Substitutions in a minibinder against an NTF2 family protein

The target is a nuclear transport factor 2 (NTF2) family protein from Alphaproteobacteria.

Target sequence: MLRAAAISALLAISSAHAGDKTNDAIAAAVFDYFDGQGERSAERLNRAFSAEHARMIGVLKDDGETVVRTWEMEDTIANWSKGDPITDERTGKIVSMNVVDDRLAVVLFDSNGRFLDALTLAKVGEDWKIMSKVFIVQE

Starting binder sequence: MKKLIYKDLTPKEIKEIVRDGQDMGASKEEVLKAIEKAKGSSLGKVEMTRKEIVQHIVNQILKERKK

Modelled complex:
Amino acid sequence: MLRAAAISALLAISSAHAGDKTNDAIAAAVFDYFDGQGERSAERLNRAFSAEHARMIGVLKDDGETVVRTWEMEDTIANWSKGDPITDERTGKIVSMNVVDDRLAVVLFDSNGRFLDALTLAKVGEDWKIMSKVFIVQE
Amino acid sequence: MKKLIYKDLTPKEIKEIVRDGQDMGASKEEVLKAIEKAKGSSLGKVEMTRKEIVQHIVNQILKERKK
């Protein structure tokens, strides 16, 4: 009884702790992106994105018509890194996070109540990297 | 929803449009240039929401980059 209960409790604690660390690492990468934008930090942005491989895609409206726009992340990070840090309050919220095999994640992210991002992340070596950002402008 | 007019944009509204355009990957200079161009266009007195303005500006910037 006691030995079986102790083993079960240890495994449950170990499993829960491991899952928490993965989620925290993914969230850290997401907030390196979000806070990197606000800070104008190329270092945080390059830590968050796999800049060489990642794409940003916006699904926008042009005179009532849906249009799809694509950015290269190296150029986008360069533009995000220009100018003074943003001093206005910024609020980012993870709406949902799904993780598969500690290798792949999808995060829905609410940026300042103005944009909704679908972020795809992958583990590259020991680091979680954003491989794509697809976004819409919130209504 | 609040409607804005390019020719009547206040400094605060311009700041918010620049911020949103930069969040979408444009530079501050590109956004400011696109605002000035739109003021002189047929859109200069058309009522638009801020979100419509920002998307119009980014679309125009991306078109200019492809020239």

All structures and binding effects described here are computed predictions, not experimental measurements.

Round 1 makes S27P in the starting design, our first reference. The binder's Ser27, in the loop after helix 1, only grazes target Asn79. The variant is predicted to bind more tightly and becomes the reference. Proline packs against Asn79, and its ring may also stiffen the loop.

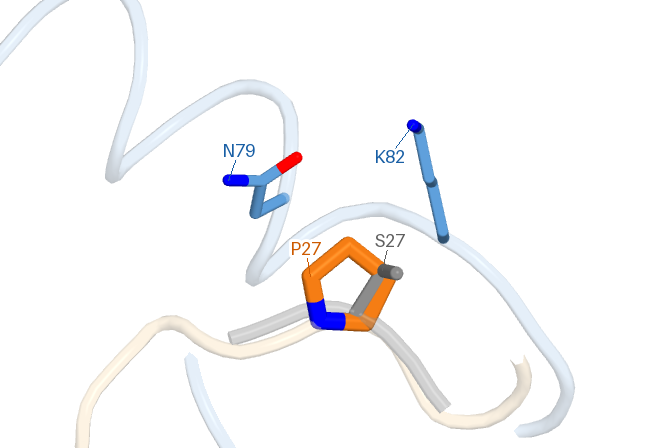
S27P beside target Asn79 and Lys82, with the old side chain gray, the new one orange and target residues blue. Each close-up shows one of several predicted models, with close polar atoms joined by dashes; the discussion ignores those that don't recur across predictions.

Round 2 combines R50E and Q55M in helix 3. Arg50 makes slight contact with target Arg114, while Gln55 hydrogen-bonds to the backbone of target Lys61 and packs against Val137. The pair ranks far lower and is dropped. No reliable complex emerges. Methionine cannot replace glutamine's hydrogen bond, but either substitution could be responsible.

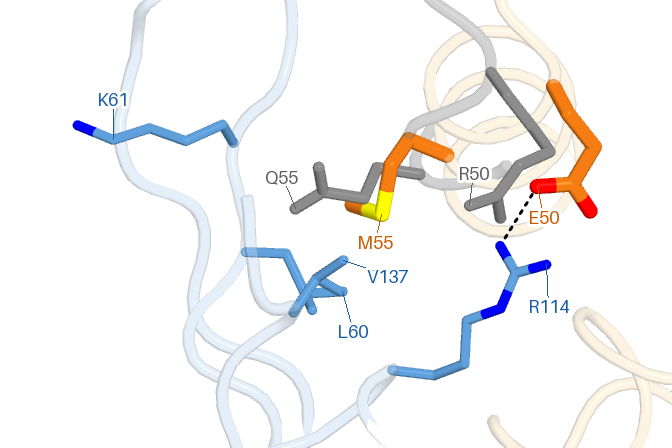
R50E and Q55M with target Leu60, Lys61, Arg114 and Val137.

Round 3 tries Q22M and D23Q in helix 1. Gln22 hydrogen-bonds to target Arg40, and Asp23 forms a salt bridge with target Arg114 and rests on Phe115. Predicted binding is weaker, so the reference stands. Both positions keep their backbone hydrogen bonds and Gln23 reaches target Ser111, but this may not repay the lost links to Arg40 and Arg114.

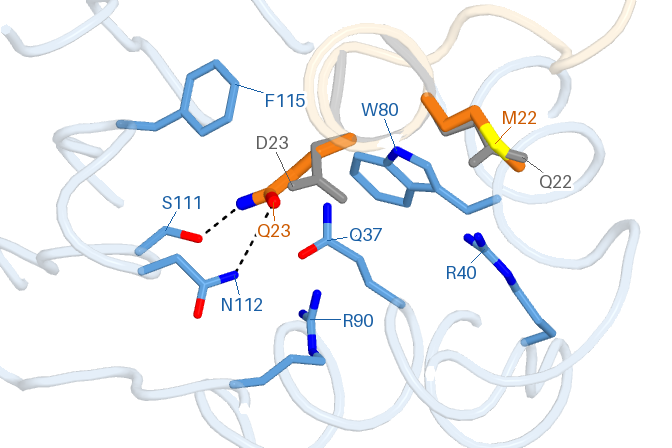
Q22M and D23Q with target Gln37, Arg40, Trp80, Ser111 and Phe115.

Round 4 pairs D23N with K63L. The binder's Asp23 bridges to target Arg114, and its Lys63, in helix 3, to target Asp62. This variant is predicted to bind much worse and is discarded. It has no dependable pose. Removing both charges plausibly contributes, though their effects cannot be separated.

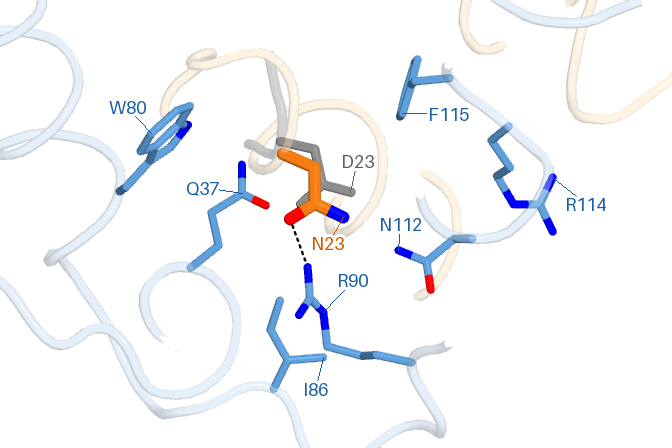
D23N with target Gln37, Trp80, Arg114 and Phe115.

Round 5 introduces R19F and R50K. Arg19, in helix 1, lies against the like-charged target Arg114, which Arg50 just brushes. The design ranks far lower and is not kept. Phe19 packs on target Ile86, but Lys50 sits near Arg114's positive charge. The binder also loses Asp23's salt bridge and Lys51's hold on target Gln138, so the cost may lie in disturbed neighbors.

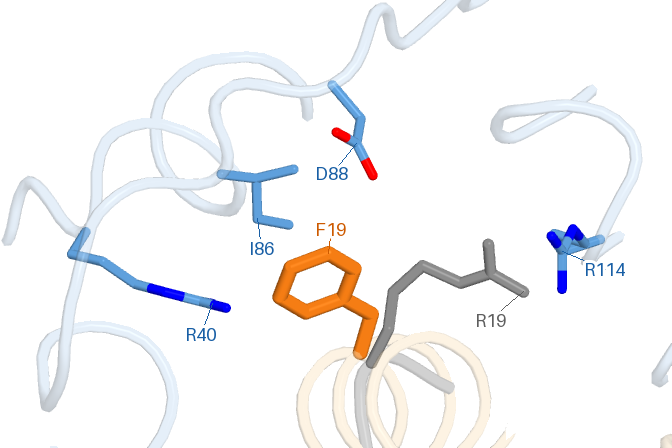
R19F with target Arg40, Ile86, Asp88 and Arg114.

Round 6 tests Q55L alone, at the glutamine that touches target Val137 and the Lys61 backbone. The substitution is predicted to destabilize the complex severely and is rejected. The binder's placement becomes uncertain. Leucine, like methionine earlier, offers no side-chain hydrogen bond, suggesting that this polar link matters.

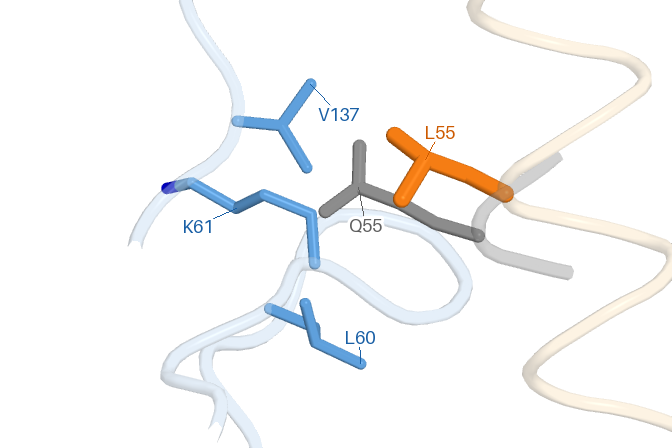
Q55L with target Leu60, Lys61 and Val137.

Round 7 changes the loop with G25L and P27Q. Gly25 makes a backbone hydrogen bond to target Asn79, against which Pro27 packs. Binding is predicted to be far weaker, and neither substitution stays. Without a trustworthy pose, we can only infer that the loop may depend on glycine's small size, proline's rigidity or both.

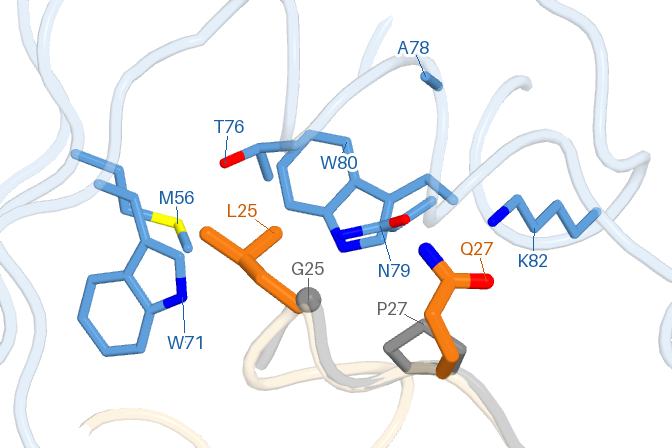
G25L and P27Q, laid onto the earlier design's pose, with target Trp71, Thr76, Asn79 and Trp80.

Round 8 makes R50Q and L62P in helix 3. Arg50 skims target Arg114, and Leu62 packs against target Arg69 and Trp71. The variant ranks lower, leaving the reference in place. Gln50 has no steady partner, and Pro62 leaves Trp71 and scarcely reaches Arg69. Lost packing and proline's tendency to break helices are likely contributors.

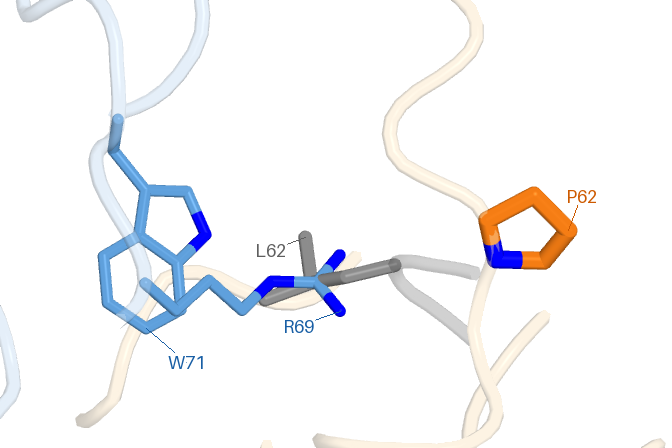
L62P with target Arg69 and Trp71.

Round 9 tries K63R. The binder's Lys63 forms a salt bridge with target Asp62, close to the positive Arg69. Predicted binding is essentially unchanged, and lysine stays. Arginine keeps both the attraction and the like-charge neighbor, so either basic residue seems to serve.

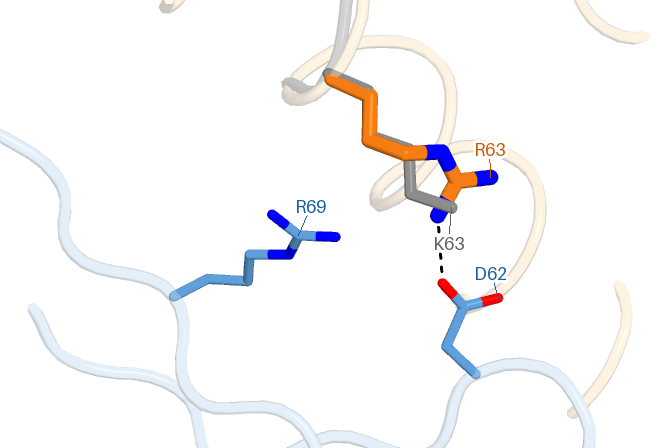
K63R with target Asp62 and Arg69.

Round 10 makes V46K in the loop before helix 3, where valine has no steady target contact. This is predicted to stabilize the complex, and the variant becomes the reference. Lys46 forms a salt bridge with target Asp63, while the binder's His56 and Asn59 gain hydrogen bonds to target Asp62. Some other contacts lapse, but a long, positive side chain appears to suit this acidic patch.

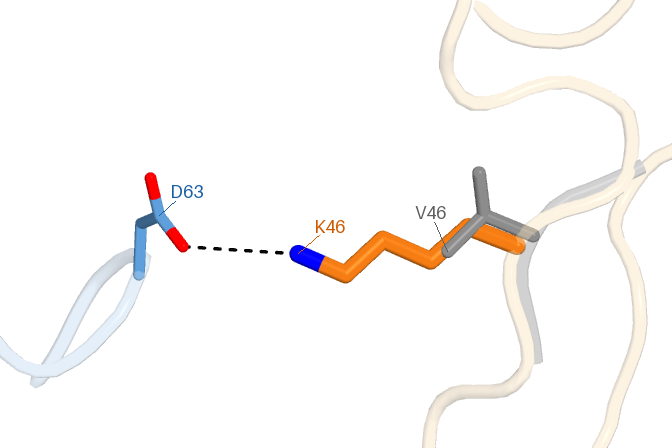
V46K with target Asp63.

Round 11 combines R19Y and N59E. Arg19 lies against target Arg114, and Asn59, in helix 3, hydrogen-bonds to target Asp62 and Arg69. The pair is predicted to bind worse and is set aside. Tyr19 packs on target Ile86, and Glu59 bridges to Arg69 but brings negative charge near Asp62. That repulsion may contribute, as may the lost salt bridges of the binder's Asp23 and Lys46.

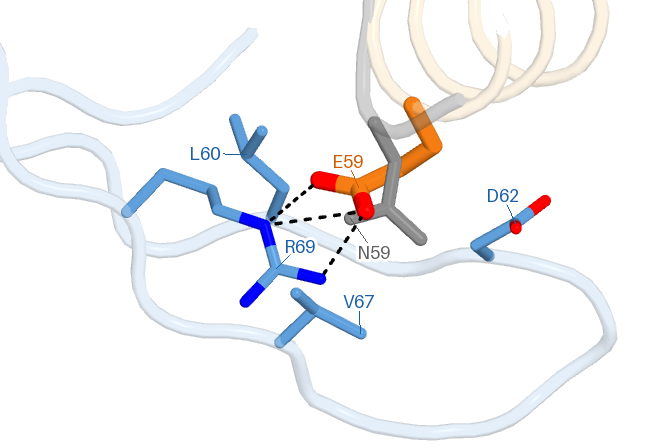
N59E with target Leu60, Asp62, Val67 and Arg69.

Round 12 brings together D23Y and N59L. Asp23 contacts target Gln37, Trp80, Arg114 and Phe115, while Asn59 links target Asp62 and Arg69. The design ranks about level with the reference, which is retained. Tyr23 packs on target Phe115, Lys133 and Phe135 and hydrogen-bonds to Asp117 and Lys133. Leu59 rests against target Leu60, Asp62, Val67 and Arg69. New packing may offset lost polar contacts, or one substitution may mask the other.

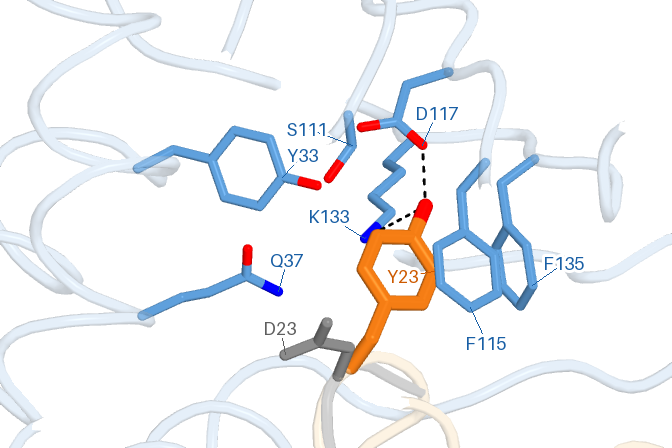
D23Y with target Phe115, Asp117, Lys133 and Phe135.

Round 13 tests N59Q, at the same asparagine between target Asp62 and Arg69. The variant is predicted to bind far more weakly and is dropped. No convincing pose is found. Glutamine keeps the amide but is longer, as is glutamate, whereas leucine is closer to asparagine in length. Reach may therefore matter more than polarity here.

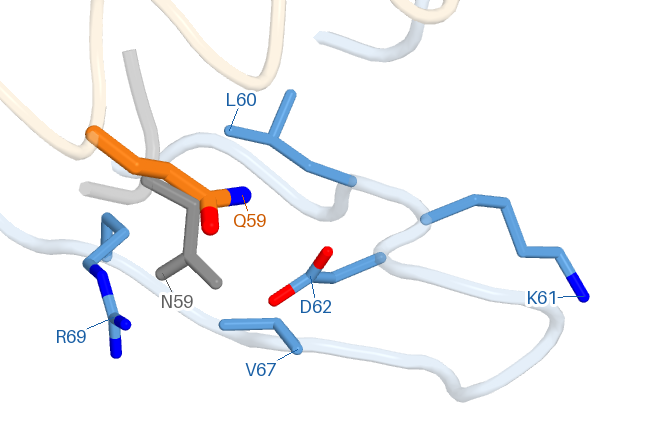
N59Q with target Lys61, Asp62, Val67 and Arg69.

Round 14 makes P27S, restoring serine where proline packs on target Asn79. It ranks lower, so proline remains. Ser27 hardly meets Asn79, and the binder's His56 and Asn59 lose their hydrogen bonds to target Asp62. This agrees with round 1 and supports a role for proline's packing or rigidity.

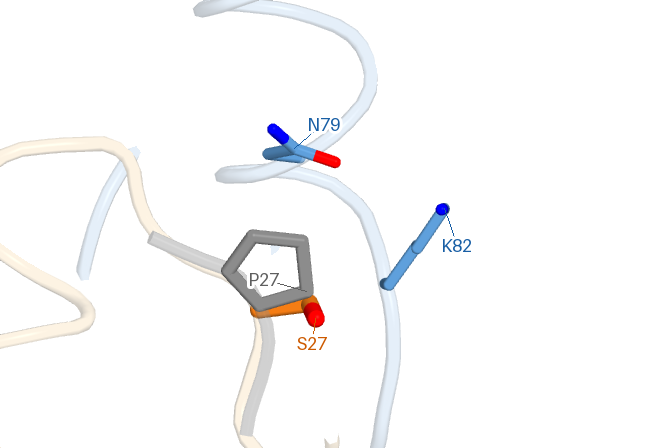
P27S with target Asn79 and Lys82.

Round 15 pairs K51A and L62F in helix 3. Lys51 packs on target Val137 and Gln138 and hydrogen-bonds to the latter's backbone, while Leu62 lies on target Arg69 and Trp71. The variant is predicted to bind better and becomes the reference. Ala51 touches target Glu139, and Phe62 adds target Thr70 to leucine's partners. The binder's Arg19 moves from target Arg114 to Ile86 and a salt bridge with Asp88, while Asp23 loses its bridge. A broad aromatic ring plausibly suits the strand surface, but neither substitution can be credited alone.

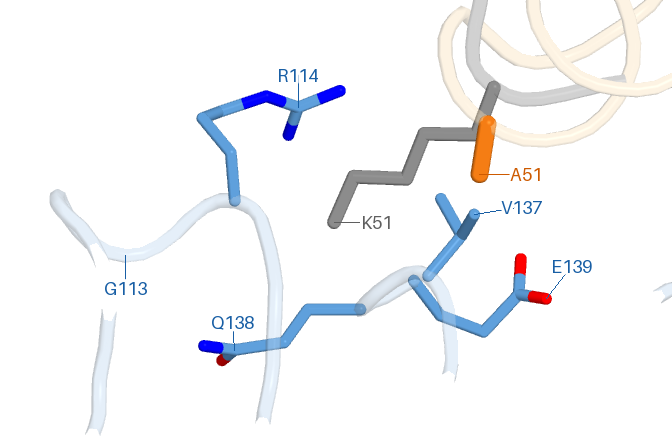
K51A with target Val137, Gln138 and Glu139.

Round 16 tries G25N, at the loop glycine whose backbone bonds to target Asn79. Predicted binding weakens, and glycine is kept. Asn25 packs on target Trp71 and Thr76 and hydrogen-bonds to Asn79, yet the binder's Asp23 and Met24 lose backbone bonds to target Gln37 and Trp71, respectively. A side chain here may displace its neighbors, which would also fit round 7.

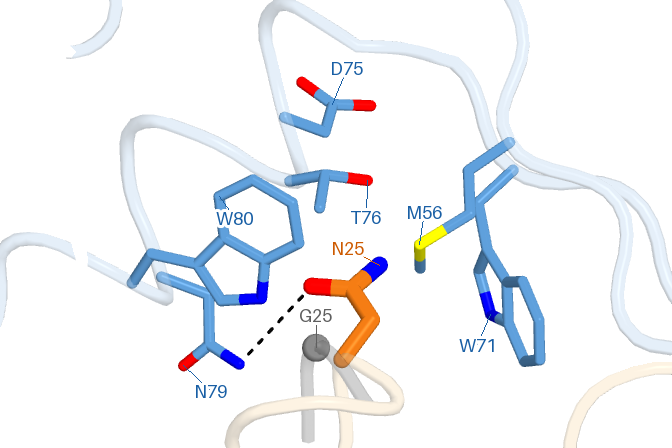
G25N with target Trp71, Thr76 and Asn79.

Round 17 makes Q55L in the current reference, where Gln55 still contacts target Val137 and the Lys61 backbone. It ranks far lower and is discarded. Leucine packs on target Leu60, but glutamine's contacts disappear, as does the salt bridge from the binder's Lys63 to target Asp62. Nonpolar packing seems a poor exchange for that hydrogen bond.

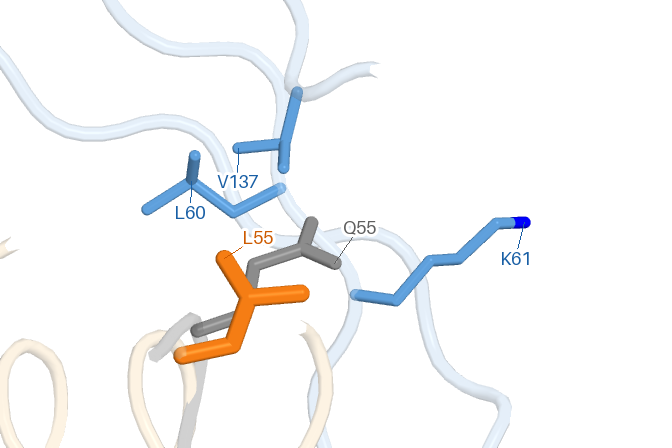
Q55L with target Leu60, Lys61 and Val137.

Round 18 tests E16D in helix 1, where glutamate has no lasting target contact. The ranking is effectively unchanged, and Glu16 stays. Aspartate finds no partner either, consistent with a position outside the interface.

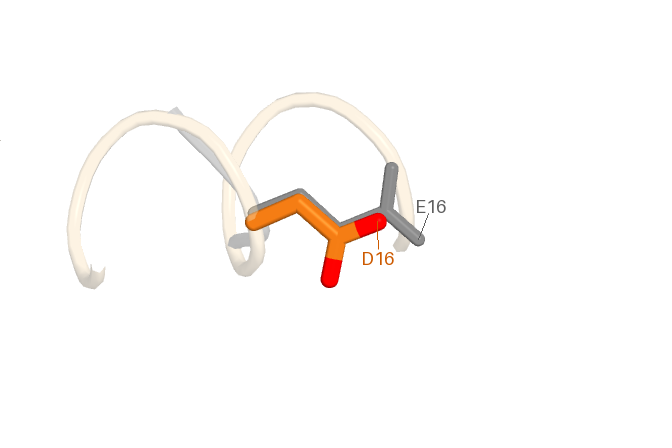
E16D, with no target residue close enough to draw.

The best design is the round 15 reference, carrying S27P, V46K, K51A and L62F. It is predicted to bind far better than the starting design, with a confidently modelled interface.

Final binder sequence: MKKLIYKDLTPKEIKEIVRDGQDMGAPKEEVLKAIEKAKGSSLGKKEMTRAEIVQHIVNQIFKERKK

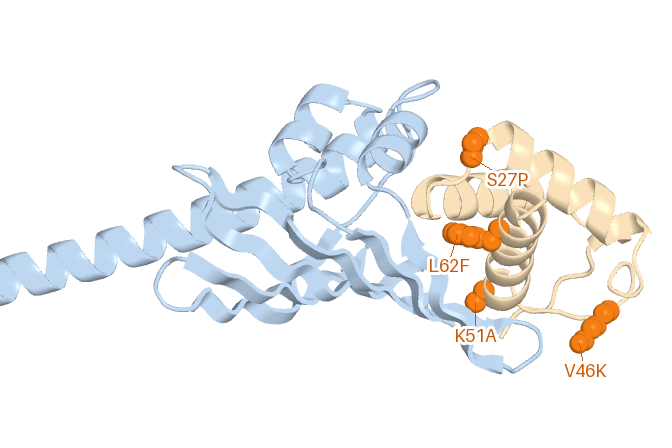
The final complex, with the target pale blue, the binder pale orange and side chains that differ from the start as orange spheres.

Against this target, the predictions favor a closely fitted end to helix 1. Binder positions 22 to 25 make backbone hydrogen bonds to target Gln37, Trp71, Asn79 and Trp80, and Met24, never varied, packs on target Leu60, Phe115, Phe135 and Val137. The following loop does best with glycine at 25 and proline at 27.

Along helix 3, they favor glutamine at 55 for the target's Lys61 backbone, a compact residue such as asparagine at 59, and a large hydrophobic side chain at 62 over target Arg69 and Trp71. Phenylalanine there is supported only together with Ala51. Positive side chains at binder positions 15, 19 and 63 complement target Asp88 and Asp62. Lysine is also favored at 46, although its bridge to target Asp63 is not evident in the final model.

The predictions argue against nonpolar residues at 55, glutamine at 59 and added bulk at 25. From paired substitutions only, they also discourage proline at 62 and aromatics at 19. A new contact is worth judging by what its neighbors lose.